# Reading a Minibinder Interface, Edit by Edit

The target is a GIY-YIG domain-containing protein from Gammaproteobacteria; the sequence shown may be one domain of it.

Target sequence: MTEFTVVDISWSDRIKIHYDPDQQVHGLPEADGFQRTGFYCLYGRHPVYGPDVLLYIGETKMSATGRSFRARLGEHLKGRFWYHANLSVSLGTLEEGQQLTAQAIRAVESVLIAAHKPALNCRHIDCAMPGAEQYLIRNWEFPGALQHECSGYYWR

Starting minibinder design: QTIAEKYIEENGGQLSPLAFSRLLGDPEVTKYMTKEDYEILLEVAKKEGDKAAARYIEKIIKKQ

Predicted complex (target, then binder):
Amino acid sequence: MTEFTVVDISWSDRIKIHYDPDQQVHGLPEADGFQRTGFYCLYGRHPVYGPDVLLYIGETKMSATGRSFRARLGEHLKGRFWYHANLSVSLGTLEEGQQLTAQAIRAVESVLIAAHKPALNCRHIDCAMPGAEQYLIRNWEFPGALQHECSGYYWR
Amino acid sequence: QTIAEKYIEENGGQLSPLAFSRLLGDPEVTKYMTKEDYEILLEVAKKEGDKAAARYIEKIIKKQ
């Protein structure tokens, strides 16, 4: 049996992303989750694949100044996701007692992307990054479109 | 014999992290599970030190 490093992620219920019709942009709500480190899953209406599609998986990092992730995701919402309606996001937090290096976080993200092939991700669609094969990811609480478990070894 | 007891027995008396996630993530099985099943799984999760599985199971029991 292959030995795995188990990564447990607890996913929030969906948080609706507000559309501001006056400025014609999507805006992140005032939620504490956007001030933490972890992962996110963006959902919305896709012009080809239909309503409530898993559009994008990413990681969240908060700099010491508190601007890096919220500002970056906000810019993506203004540019990349402007065409997609009814956006919502689920935030994934590592279970208590788990600490991952920045490289491990990117590796786990790559497994989530490879396993679920979100409609708008461009990297890691075919396979996870090198070193990700060690991870078994378990998705708890509100996984949404995510599998309850996914293997970096399978997506190597 | 409960669903939980049968599953634990089929896995040799203990449950790996993968076995926990496959059971708890399968609605075709969990829809037939009772509070007794979750209490049995909780004790196994605690014995094996699977804190994430234990926390999740405790939340399910609390809702019942």

Every structure and every binding effect described here is computed; nothing was measured in a laboratory.

## Helices 2, 3 and 5 facing the target

What happens when three binder edits arrive together: S to A at position 21 in helix 2, P to K at position 27 in helix 3, and A to Q at position 53 in helix 5?

The predicted effect is strongly negative, and the starting design remains the best design so far. Before the edits, the binder's S21 packs against target R138 and E149, A53 only grazes target R138 and W140, and P27 has no lasting contact with the target. Afterwards the model cannot place the binder with confidence, so no new contacts can be read. The three edits came together, so this result alone cannot say which of them does the harm.

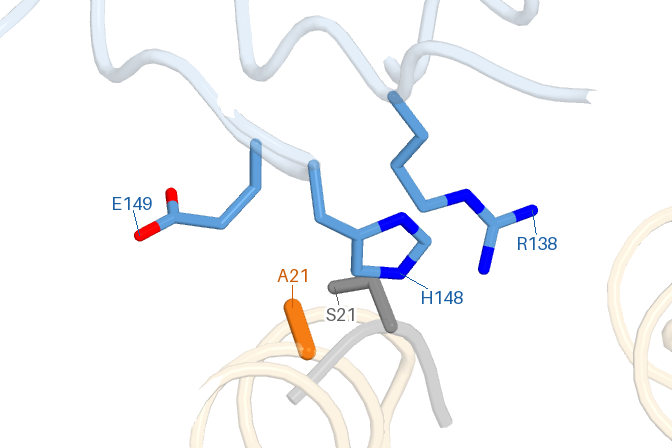
Close-up of S21A, with the old side chain in gray, the new one in orange and target residues R138, H148 and E149 in blue. Only one of the repeated predictions is pictured each time, with dashes for its possible hydrogen bonds; only those that persist from model to model count as bonds in the text.

How does the binder respond to a single edit in helix 5, R to N at position 55?

This edit is predicted to be damaging, though not drastically so, and it is not carried forward. The binder's R55 forms a salt bridge with target E95. N55 has no lasting contact with the target. The likely reason is charge: asparagine is neutral, so it cannot form a salt bridge with an acid.

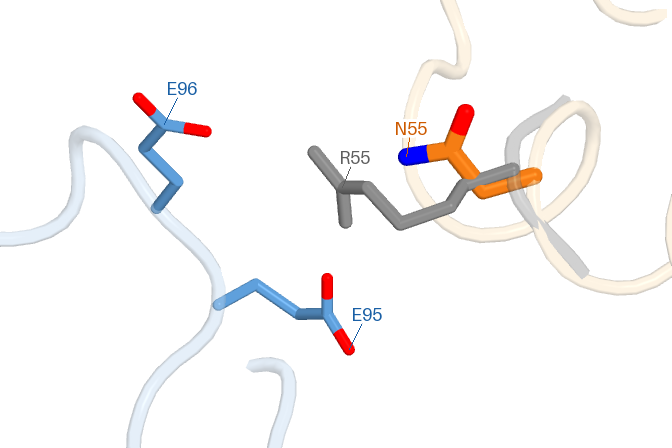
Close-up of R55N, with target residues E95 and E96.

What does G to I at position 25, in helix 2, do on its own?

It is expected to hurt badly, and the best design so far is unchanged. The binder's G25 lies close to target H148, touching it only lightly. With I25, the modelled complex loses its dependable arrangement. Size is the probable cause, since isoleucine puts a bulky side chain where glycine has none.

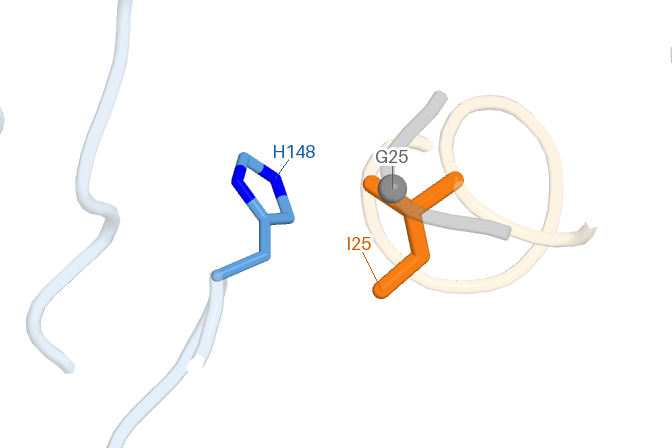
Close-up of G25I, with target residue H148.

## Positions 18 to 21 and the helix 5 side

Suppose the binder takes L to N at position 18 and S to R at position 21, both in helix 2, plus Y to L at position 56 in helix 5. What follows?

A large loss is predicted, and the variant is set aside. In the best design so far, the binder's L18 packs against target L136 and E149, S21 against target R138 and E149, and Y56 against target W140. None of these contacts can be confirmed in the variant, whose pose is uncertain. One plausible contributor is R21, which brings a long, positively charged side chain near the positive target R138, but the edits cannot be separated.

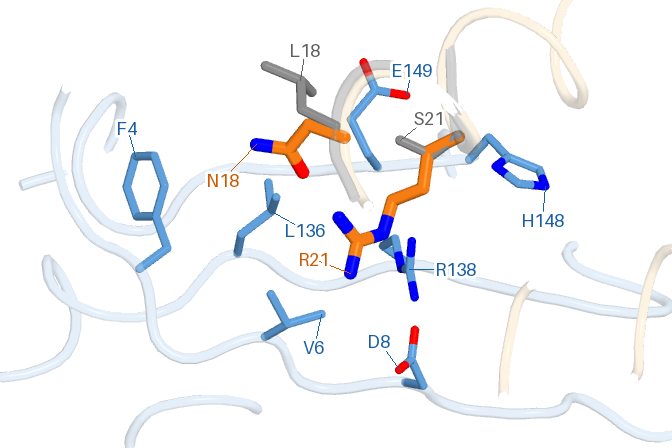
Close-up of L18N and S21R, the variant laid onto the earlier design's pose, with target residues including L136, R138 and E149.

And if the edits are L to F at position 18 in helix 2, with A to L at position 53 and R to Y at position 55 in helix 5?

The combination is predicted to be very damaging, so the best design so far stays in place. The binder's L18 had packed on target L136 and E149, R55 had paired with target E95, and A53 had made slight contact with target R138 and W140. The variant gives no trustworthy view of what replaces them. Y55 lacks arginine's positive charge, which may be part of the trouble, though the share of each edit is unknown.

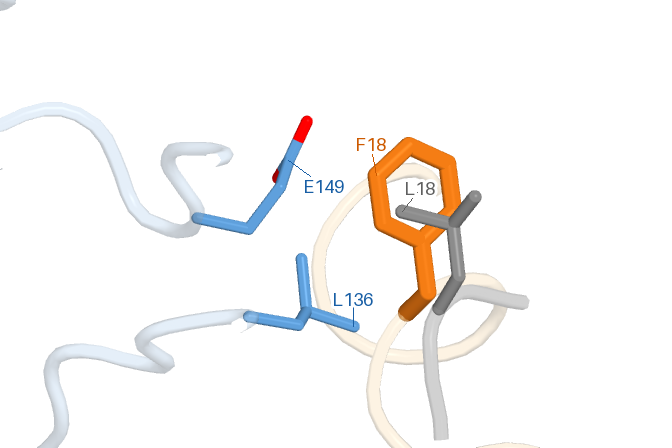
Close-up of L18F, the variant laid onto the earlier design's pose, with target residues L136 and E149.

What about F to W at position 20 in helix 2, D to G at position 50 in a loop, and R to K at position 55 in helix 5?

The predicted effect is again heavily negative, and none of the three edits is kept. The binder's D50 forms a salt bridge with target R138, R55 forms one with target E95, and F20 brushes target R138. The model settles on no reliable arrangement for the variant. Glycine has no charge to offer R138, so losing D50 may matter, but this variant does not isolate it.

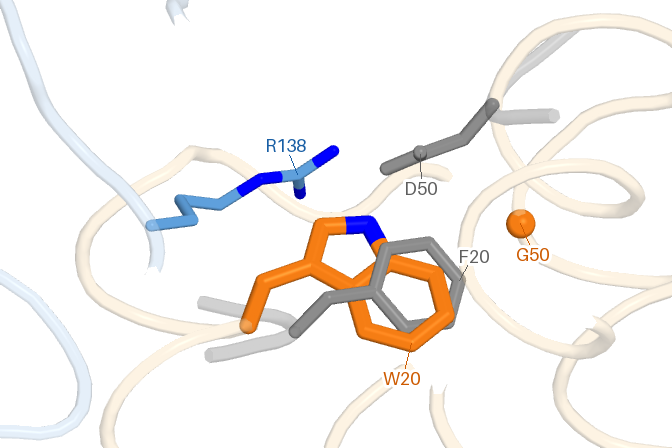
Close-up of F20W and D50G, the variant laid onto the earlier design's pose, with target residue R138.

How does position 21, in helix 2, take the single edit S to D?

Poorly: this edit alone is expected to hurt a great deal, and S21 remains. That serine packs on target R138 and E149. With D21, the model no longer finds a binding pose it can trust. A likely reason is that the aspartate places a negative charge beside the negative target E149, and the nearby positive R138 does not appear to make up for it.

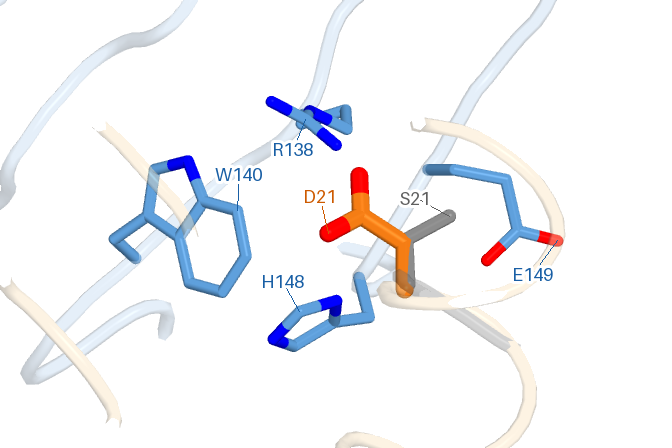
Close-up of S21D, the variant laid onto the earlier design's pose, with target residues R138, W140, H148 and E149.

## Around target W140 and L136

What do L to R at position 24 and G to N at position 25, both in helix 2, do alongside K to M at position 59 in helix 5?

Together they are predicted to be severely damaging, and the best design so far holds. The binder's L24 packs on target W140, G25 lightly meets target H148, and K59 both packs on target E141 and forms a salt bridge with it. The variant's contacts are too uncertain to list. Methionine cannot replace lysine's charge opposite E141, which is one possible cause among three edits.

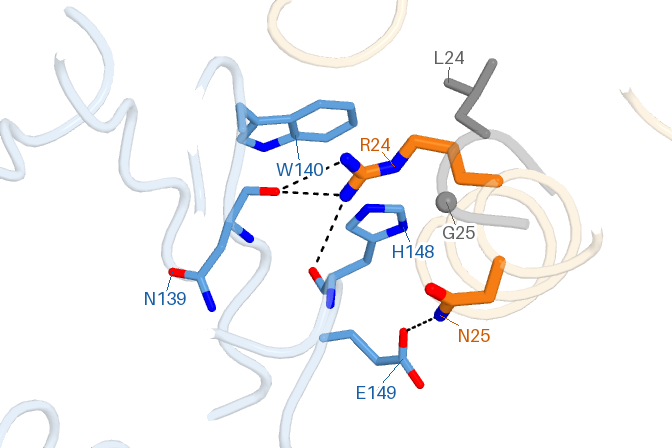
Close-up of L24R and G25N, with target residues N139, W140, H148 and E149.

What if position 18, in helix 2, changes only from L to A?

A large negative effect is predicted, and L18 is retained. The binder's L18 packs firmly on target L136 and E149, whereas A18 makes only faint contact with the same two residues. The small alanine side chain probably covers too little of this surface.

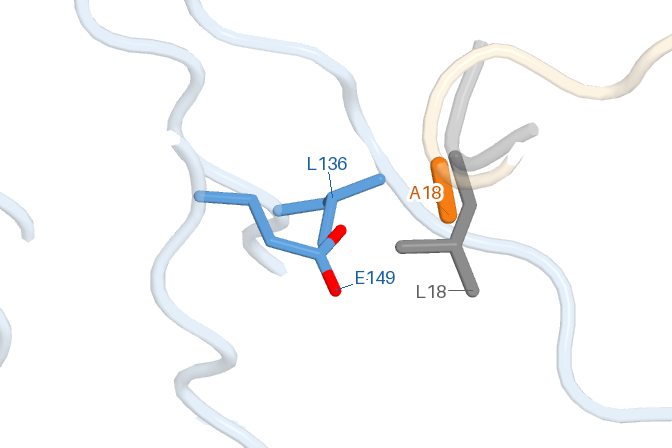
Close-up of L18A, with target residues L136 and E149.

Now take L to I at position 18 and L to V at position 24, both in helix 2, with R to L at position 55 in helix 5. Where does that lead?

To another steep predicted loss, with the best design so far unaltered. Here the binder's L18 had packed on target L136 and E149, L24 on target W140, and R55 had bridged to target E95. The variant has no well-defined pose. The first two edits swap one greasy side chain for another, while R55L removes a charge facing an acid. That makes R55L a reasonable suspect, but not a proven one.

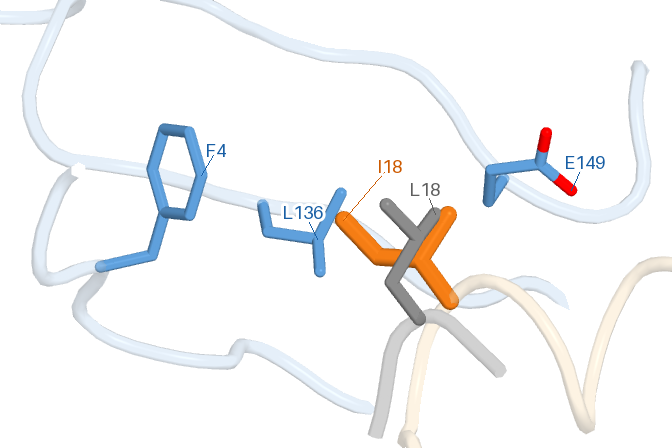
Close-up of L18I, the variant laid onto the earlier design's pose, with target residues F4, L136 and E149.

## Position 21 and its neighbours

What does S to A at position 21, in helix 2, do when made alone?

It is predicted to be advantageous, and this variant becomes the best design so far. The binder's A21 packs on the same target residues as S21 did, R138 and E149. Elsewhere, K59 no longer packs on target E141, though its salt bridge there remains. Alanine may suit this contact because it is small and has no polar group to satisfy. The result also suggests that the earlier failure containing S21A owed more to P27K, A53Q or the combination.

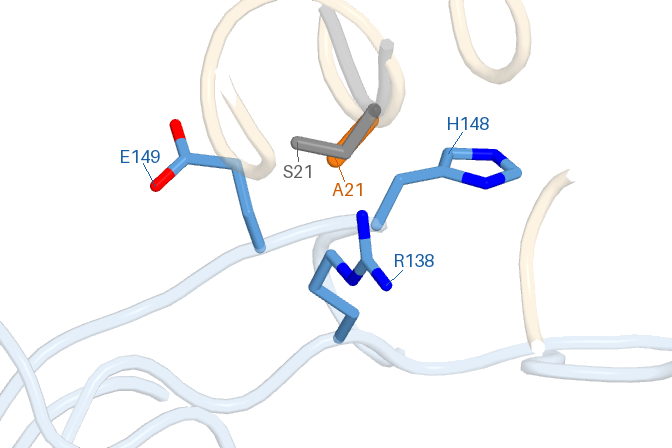
Close-up of S21A, with target residues R138, H148 and E149.

With A21 in place, what does F to D at position 20, in helix 2, do?

It is expected to hurt severely, and F20 stays. The contacts do not explain why: both the binder's F20 and D20 only skim target R138, and A52 even gains packing on target E95. The edit does exchange a large aromatic side chain for a small charged one, so the cause may lie outside the listed contacts.

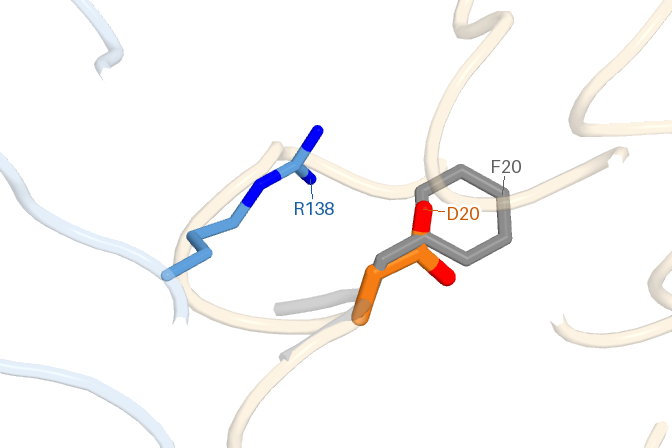
Close-up of F20D, with target residue R138.

How does the binder fare with A to R at position 21 and R to F at position 22, both in helix 2, and K to E at position 59 in helix 5?

The predicted effect is strongly negative, and A21, R22 and K59 are all kept. The binder's A21 packs on target R138 and E149, R22 packs on E149 and forms a salt bridge with it, and K59 forms a salt bridge with target E141. The variant cannot be placed with confidence. Charge offers a likely explanation: R22F removes a positive partner for E149, and K59E sets an acid against the acid E141. Their separate effects remain unknown.

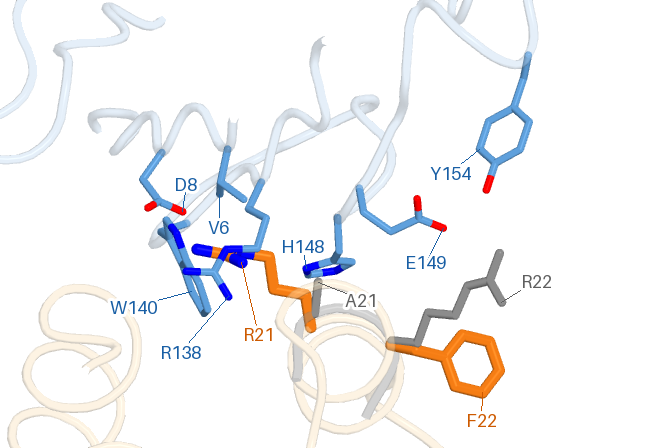
Close-up of R22F and A21R, the variant laid onto the earlier design's pose, with target residues including R138, E149 and Y154.

## From helix 1 to helix 5

What changes with N to Q at position 11, in helix 1?

Almost nothing: the edit is predicted to be tolerated, with no clear gain or loss, so the best design so far is not replaced. Neither N11 nor Q11 has a lasting contact with the target, which fits the neutral result. The binder's R22 does gain a hydrogen bond to target Y154, but the prediction does not improve with it.

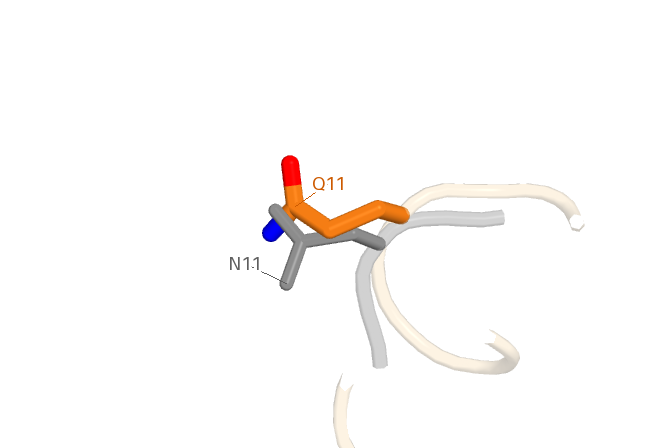
Close-up of N11Q, with no target residue close enough to be drawn.

What do Q to H at position 14 in a loop, and A to Y at position 53 and I to V at position 60 in helix 5, do together?

They are predicted to be highly damaging, and the best design so far carries on without them. Of the three original residues, only the binder's A53 touches the target, and then only slightly, at R138 and W140. The variant has no clear pose. Tyrosine is far larger than alanine and could crowd this spot, although the other two edits cannot be excluded.

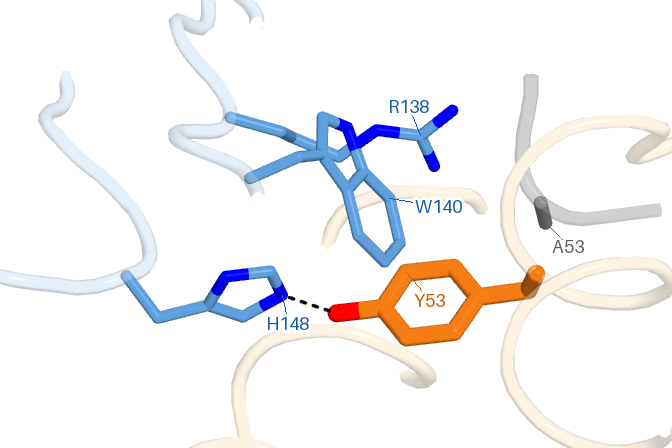
Close-up of A53Y, with target residues R138, W140 and H148.

What is the effect of L to R at position 18 and F to W at position 20, both in helix 2, with V to Q at position 44 in helix 4?

The predicted effect is positive, and the variant becomes the best design so far. The binder's R18 still packs on target L136 and E149, as L18 did, and adds a salt bridge with E149. W20 touches target R138 as lightly as F20 did, and position 44 has no lasting contact either way. Elsewhere, A52 gains packing on target E95 and Y56 on target E141. The new pairing of opposite charges may well contribute, but the three edits were not tested apart.

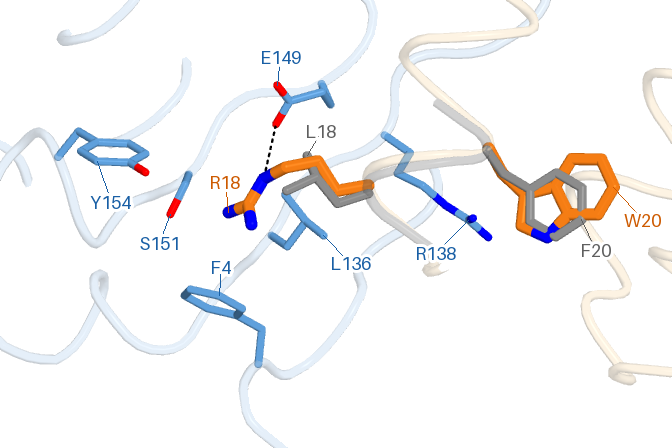
Close-up of L18R and F20W, with target residues including L136, R138 and E149.

This last variant is the overall best. It carries S21A, L18R, F20W and V44Q, and is predicted to bind far better than the starting design.

Final design: QTIAEKYIEENGGQLSPRAWARLLGDPEVTKYMTKEDYEILLEQAKKEGDKAAARYIEKIIKKQ

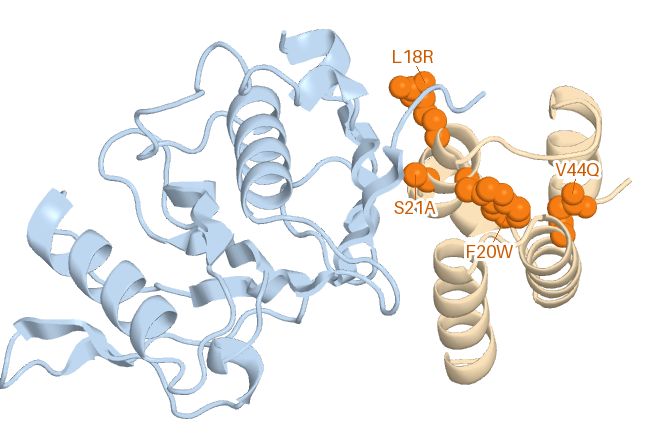
The whole final complex, with the target in pale blue, the binder in pale orange, and the side chains that differ from the start as orange spheres.

## What this target wants from a binder

The predictions favor positive side chains facing the target's acids. In the final model, binder R18 and R22 pair with target E149, R55 with E95, and K59 with E141. The evidence is clearest at position 55, where asparagine alone is damaging; losses at 22 and 59 were seen only among other edits. One acid is used in the opposite sense: binder D50 pairs with target R138, though its importance was never isolated.

Position 18 needs reach. Alanine falls short there, while arginine can pack on target L136 and E149 and also pair with E149. Position 21 favors a small, uncharged side chain: alanine improves on serine, aspartate alone is harmful, and arginine appears only in failed combinations. Position 25 is best left as glycine, whose backbone hydrogen-bonds to target H148 in the final model; isoleucine there is predicted to be very damaging.

Around target W140, binder L24, A52 and Y56 supply the packing. Replacements at 24 and 56 failed only in company, so keeping them is sensible rather than proven. The same caution covers A53, where every larger side chain appeared in a failing group. Binder P17 packs on target V6 and R138, and its backbone hydrogen-bonds to R138, but it was never varied.

Position 20 is a reminder that contacts are not the whole story. Aspartate is predicted to be harmful there despite little change in touch, while tryptophan is accepted in the best design. What to avoid, then, is bulk at 25, a negative charge at 21, a short side chain at 18, and the loss of positive charge at 55.